# A minibinder on the helical face of a Pseudorhodobacter monooxygenase

A surface built from helices poses an awkward chemical problem when small apolar side chains lie interspersed with charged and polar ones: a binder has to cover the former without leaving the latter buried and unpartnered. Such was the site on this target, an antibiotic biosynthesis monooxygenase from Pseudorhodobacter. All structures and binding effects described here were computed, and none was measured in a laboratory.

Target sequence: MVLTILAQIQAVPGKEDALIAEMHKLIAATRQEAGCLQYDMHRDNDKPGFFMFYENWETRDLWLDHMKAPHLAAYNAATKGWIESLTLNEMTRVG

Starting binder, 87 residues: GGLFDLSEENRIIAEAIILAAITYIRALREGEDLESPLVRSARRFLENGKNKGLYPALKPIIQEALDKGMSEEEITAYAMEKLEEMA

The two are predicted to dock like this:
Amino acid sequence: MVLTILAQIQAVPGKEDALIAEMHKLIAATRQEAGCLQYDMHRDNDKPGFFMFYENWETRDLWLDHMKAPHLAAYNAATKGWIESLTLNEMTRVG
Amino acid sequence: GGLFDLSEENRIIAEAIILAAITYIRALREGEDLESPLVRSARRFLENGKNKGLYPALKPIIQEALDKGMSEEEITAYAMEKLEEMA
């Protein structure tokens, strides 16, 4: 069953552009993963440090593989200290 | 194919494949649990049809670099250089 992920990210002030650069690397690698149907980053139009990943995965198991992927670990190491808060919701489409 | 076209995006993807290959080869050499989430994720990434063409070329390069005691960062740079020579 397809899993939808919404990940909301608040960047530390002053780190927004550096974070976006690392996010582009993460996106390119993630789109090469098995089961990645959609992996799109959005920036809030009014809050320049607020971002949202909108993701769709073929299965939860494939999303769990993504959560442990070496390229995600590299992204986390490169962005350490640049993310003020992260909220992640696992969702099922109902409409 | 398309990963030998060294556009910026393809370089980023190749680096991700190299990192997965390092993770998997190190696990094999050190007798790590191959079903651990990290190693399984690396293996699945390498086996995905979009990515799998690079692993046969990368395997001997990474094994040589590991034999020489190179760091992950050094191996990534070395392997990328070797892929660029093949392009």

The binder presented mainly its first two helices. Helix 1 ran across target K25, A28, Q32, H71 and P70, while helix 2 met target D65, K68, P70, H71, Q32 and E33. Every substitution below was in the binder, and each mutant was built from the running best and compared with it.

## The two contact helices

The first mutant, A20Y/S41K/N48T, was far inferior to the starting design by the score. Binder A20 had only grazed target P70, whereas S41 had hydrogen-bonded to the backbone of target D65, and N48 to that of target Q32. The mutant could not be placed reliably on the target. Two backbone partners had been replaced and considerable bulk added, so blame could not be assigned to one substitution.

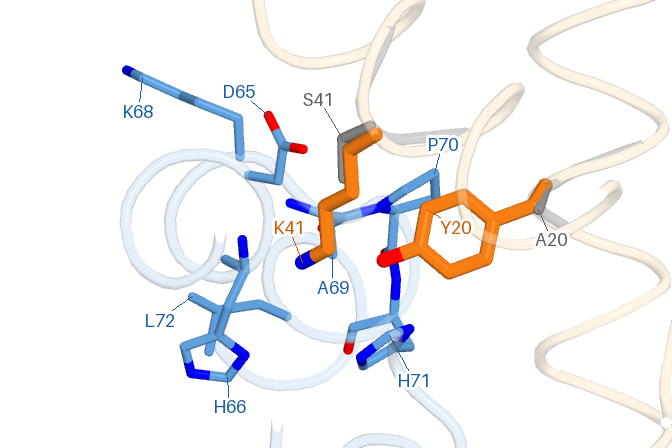
S41K and A20Y overlaid on the earlier pose near target D65, K68, P70 and H71, with old side chains gray, new ones orange and target residues blue. Throughout, dashed lines are the polar contacts of just the one model drawn; only those that persist from model to model count as bonds in the text.

I12K/F45Y was also far inferior by the score. Binder I12 had rested against target K25 and A28, and F45 against target Q32, E33 and H71, but the mutant's position was too uncertain to read new contacts. A lysine beside target K25 could have been repelled, or the tyrosine hydroxyl could have lacked room; this pair alone could not distinguish the two.

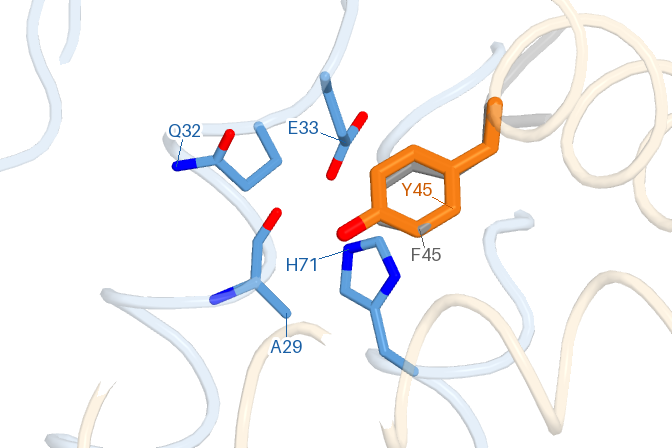
F45Y overlaid on the earlier pose, with target A29, Q32, E33 and H71.

## Around target P70

T23V proved superior by the score and became the running best. Both threonine and valine touched target P70. The two are nearly the same shape, so the likely benefit was having a methyl in place of a hydroxyl against the proline ring, which offers no hydrogen-bonding partner.

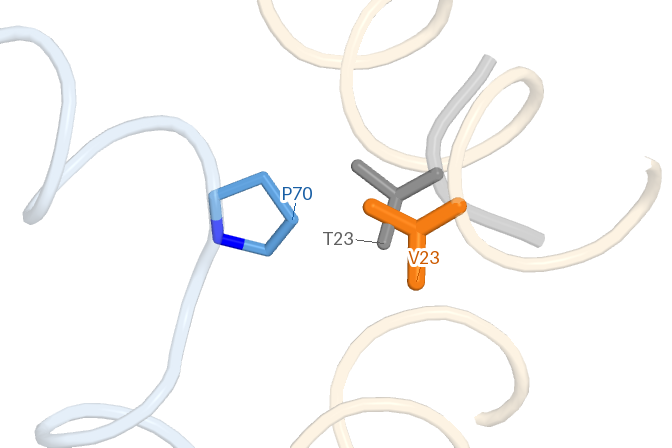
T23V beside target P70.

With E9L/A16S/A20M, the design was far inferior by the score and had no dependable binding mode. Binder E9 and A20 had been marginal contacts, with target A28 and P70 respectively, while A16 had sat against target H71. A hydroxyl at that close contact or a long methionine one turn along might have disturbed the fit, but neither was tested alone.

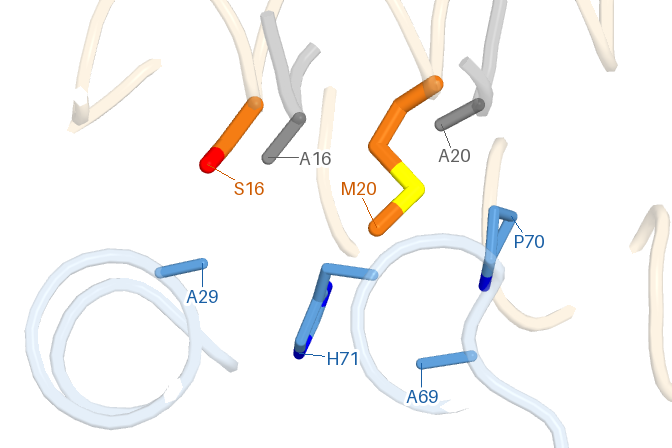
A20M and A16S near target A29, P70 and H71.

The score put I12M/L19F in an inferior position to the running best. Methionine extended binder position 12 from target K25 to H24 and A28, and phenylalanine at 19 reached target A74 as well as P70. However, binder A16 traded target H71 for A29, V23 left target P70, and R40 lost its salt bridge to target D65. The larger side chains seemed to have gained local contact by shifting the rest of the interface.

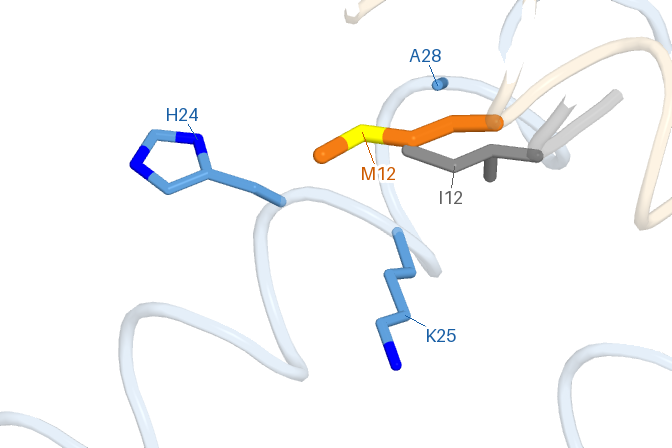
I12M with target H24, K25 and A28.

P37M/S41I/K50E came out far inferior by the score, with no trustworthy model of the complex. Binder P37 had lain against target K68, and K50 had only brushed target Q32. Isoleucine at 41 removed the hydroxyl available to the backbone of target D65 and added a branched hydrocarbon. This made S41 a recurring suspect, though again in company.

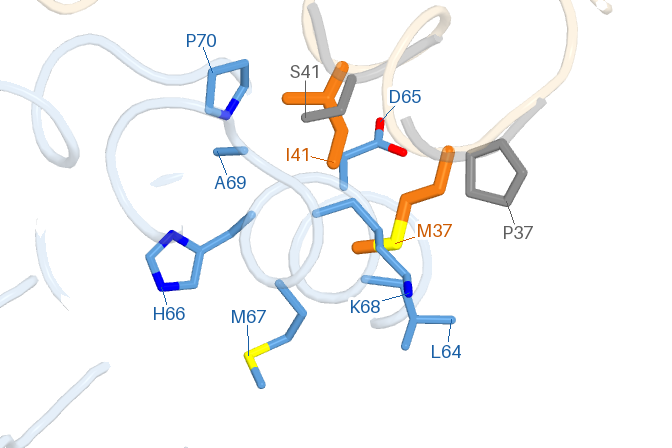
S41I and P37M overlaid on the earlier pose, near target D65, K68, A69 and P70.

L19I, on its own, was inferior by the score. Isoleucine still touched target P70, and binder A16 picked up target A29, so the contacts did not explain the decline. Branching next to the backbone may have suited this helical position less well.

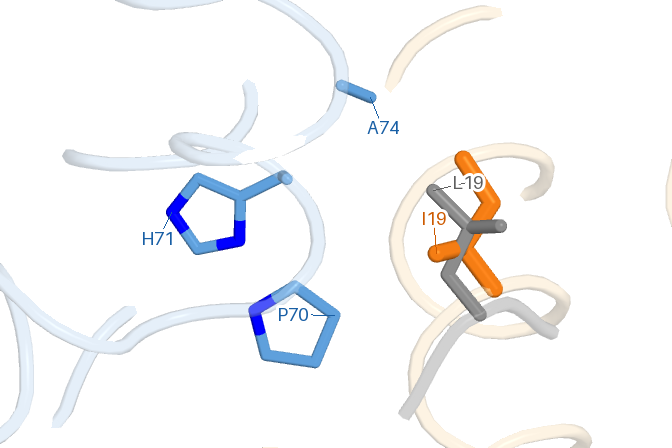
L19I with target P70, H71 and A74.

## The flanks at target A28 and K68

By the score, I12F/L38E/K59R was superior, and all three substitutions were carried forward. Binder F12 spread over target H24, K25 and A28, where isoleucine had been touching only K25. At 38, a leucine that hardly reached target K68 became a glutamate that formed a salt bridge with it. Binder A16 also gained target A29, while position 59 stayed clear of the target. Both the aromatic cover and the charge pair were plausible contributors, although methionine at 12 had reached the same residues in an inferior mutant.

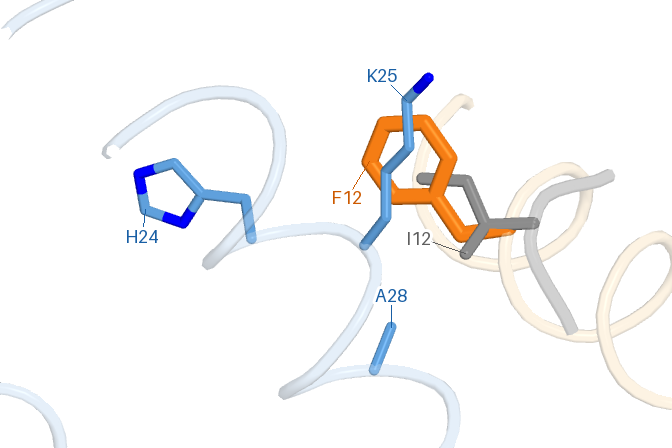
I12F with target H24, K25 and A28.

E9L/R40K was level with the running best by the score and was not kept. Binder L9 made fuller contact with target A28, and R44 and K50 found target L62 and the backbone of target R31, respectively. Against that, lysine at 40 lost arginine's salt bridge to target D65, so gains and losses may have cancelled. E9L was evidently tolerable here, which pointed toward A16S or A20M in the earlier triple mutant.

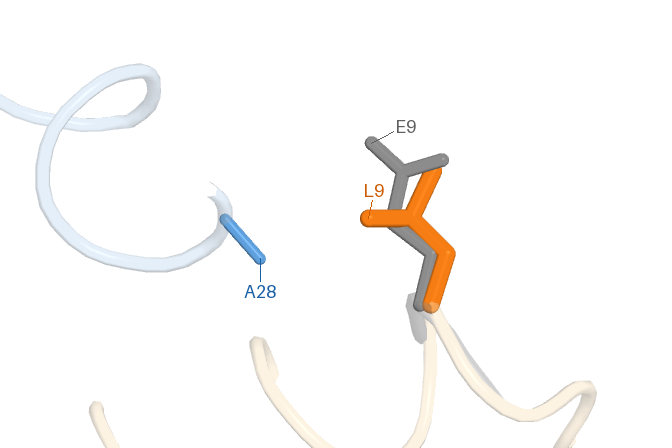
E9L beside target A28.

The score also rated A20V/E38Y about equal, leaving the running best in place. Binder V20 closed up against target P70, and Y38 moved onto the same proline, giving up the salt bridge to target K68. Binder L19 gained target H71 as A16 lost it, and S41 lost some of its hold on target D65 and A69. The added apolar contact appeared to be an even exchange for what it displaced.

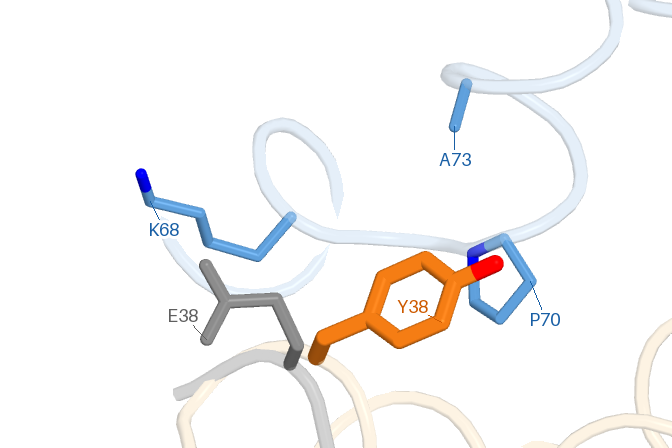
E38Y with target K68, P70 and A73.

The single substitution A42F was far inferior by the score. Binder A42 had fitted directly against target P70, and with phenylalanine no convincing complex emerged. Most likely there was room for a methyl but not a ring, which would have held helix 2 away from the surface.

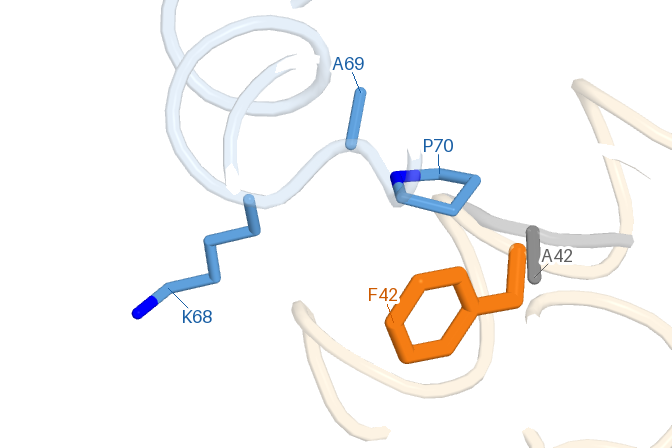
A42F near target K68, A69 and P70.

L19R made no appreciable difference to the score and was set aside. Arginine gave up leucine's contact with target P70 and lay against target A74. Its long aliphatic stem could plausibly stand in for leucine while the charge reached solvent, so shape seemed to matter more than hydrophobicity at binder position 19.

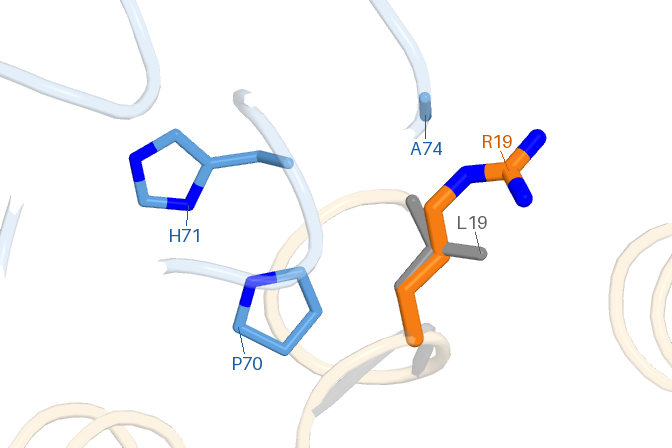
L19R with target P70, H71 and A74.

## Target Q32, H71 and their surroundings

F12V/I13V/F45L was far inferior by the score. Binder V12 kept target K25 but lost H24 and A28, V13 retained target A28 and Q32, and L45 no longer reached target H71. Binder S41 and R44 also shed contacts with the target's D65–A69 stretch. Shrinking three side chains together had probably left the interface underfilled.

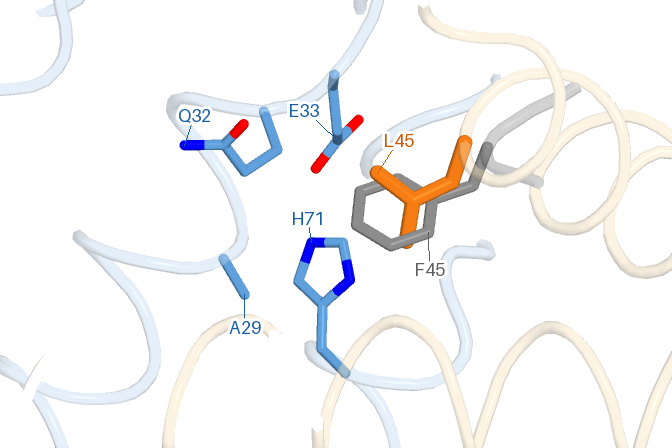
F45L with target A29, Q32, E33 and H71.

F45Y/E72A was superior by the score and took over as the running best. Binder Y45 preserved the ring's contacts with target Q32, E33 and H71, and added both packing and a backbone hydrogen bond at target A29. Binder N51 lost its bond to the backbone of target Q32. Position 72, on binder helix 4, had no lasting target contact, so tyrosine was the likelier source of the gain, though it was not isolated. In hindsight, I12K became the stronger suspect in I12K/F45Y, allowing for the different background.

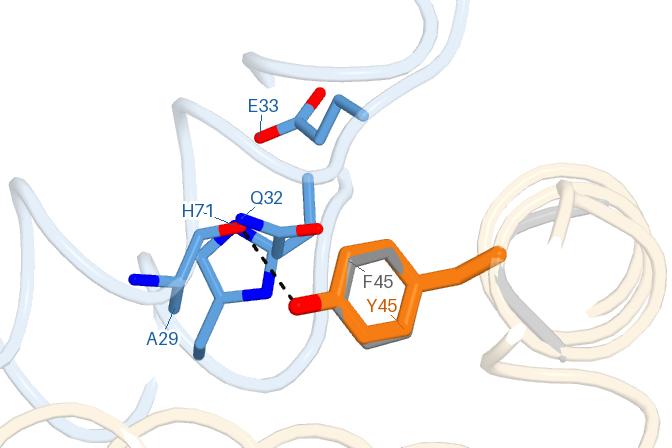
F45Y with target A29, Q32, E33 and H71.

For A20D/R26E/L54M the score was essentially unchanged, and the mutant was not adopted. Binder D20 met target P70 and hydrogen-bonded to both the backbone and side chain of target H71, while positions 26 and 54 remained out of contact. Binder L19 lost target P70, and E38 shifted its packing from target K68 to P70. Those shifts, or the cost of stripping water from a carboxylate, may have offset the new bonds.

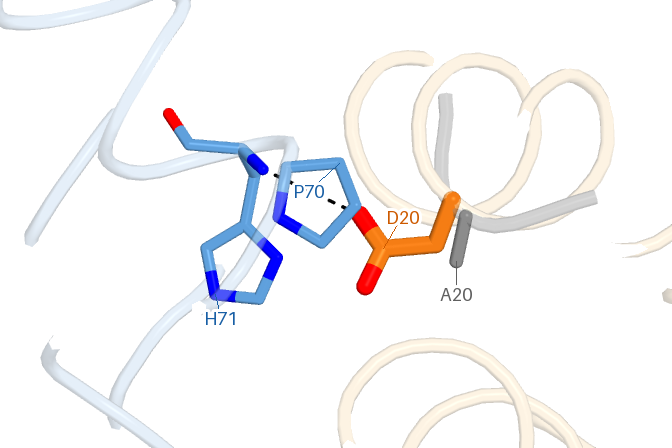
A20D with target P70 and H71.

A16I/S41D scored as far inferior, and its placement on the target was uncertain. Binder A16 had nestled against target A29 and H71, where isoleucine may have been too large. Binder S41 had bonded to the backbones of target D65 and A69; aspartate cannot normally donate such bonds and would bring a negative charge beside D65. Either could have sufficed.

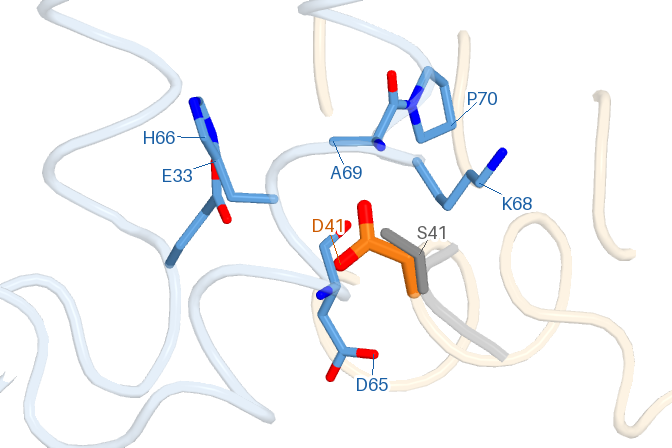
S41D overlaid on the earlier pose, near target D65, K68 and A69.

Y45W alone left the design far inferior by the score, without a credible docked structure. Tyrosine had fitted among target A29, Q32, E33 and H71. Since phenylalanine had also been accommodated, the indole's bulk was a likelier cause than the missing hydroxyl alone.

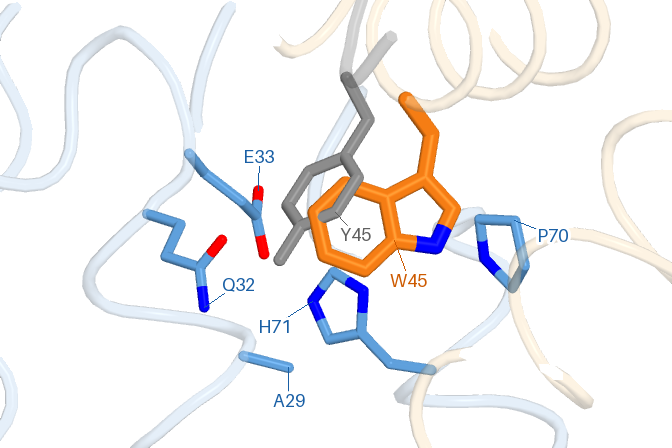
Y45W with target A29, Q32, E33, P70 and H71.

S36E was neither superior nor inferior by the score, and the running best stood. Neither side chain at this binder loop position made sustained contact with the target, consistent with the lack of effect.

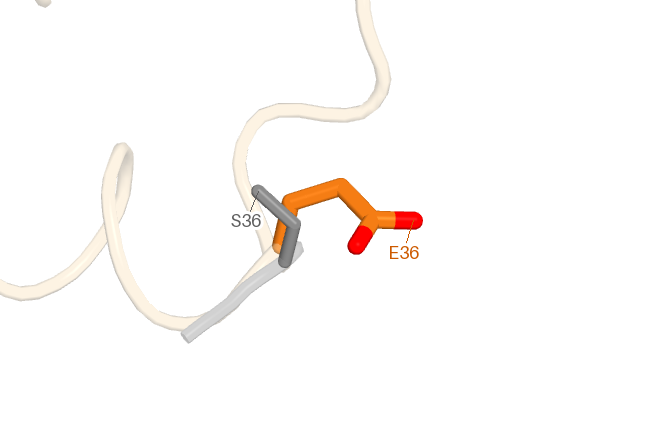
S36E, with no target residue close enough to be drawn.

## What the target wanted

The best design overall carried I12F/T23V/L38E/F45Y/K59R/E72A. It was far superior to the start by the score, and its interface was predicted with confidence.

Final binder: GGLFDLSEENRFIAEAIILAAIVYIRALREGEDLESPEVRSARRYLENGKNKGLYPALRPIIQEALDKGMSAEEITAYAMEKLEEMA

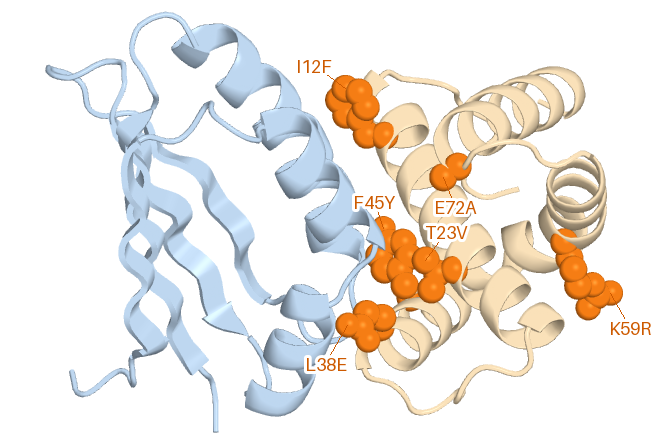
The final complex, with the target pale blue, the binder pale orange and side chains that differ from the start as orange spheres.

The predictions favored aromatic rings at two binder positions: phenylalanine at 12, over target H24, K25 and A28, and tyrosine at 45, between target Q32, E33 and H71 and bonded to the backbone of A29. Binder I13 covered target A28 and Q32. Around target P70 they favored a snug apolar fit, with valine at binder 23, alanine at 42, and leucine rather than isoleucine at 19, where arginine was also tolerated.

The polar support came from binder S41 and N48 bonding to the target backbone, R40 and R44 pairing with target D65, and E38 lying beside target K68, though that glutamate was replaceable in one combination. Every mutant that altered binder A16 or S41 fared far worse, always alongside other substitutions, so keeping both was the cautious reading.

The clearest things to avoid were phenylalanine at binder 42 and tryptophan at 45. Lysine at 12, long or bulky residues at 20, and shrinking 12, 13 and 45 together were also disfavored, on evidence from combinations. Extra contacts did not by themselves improve predicted binding, especially when they came at the expense of existing ones.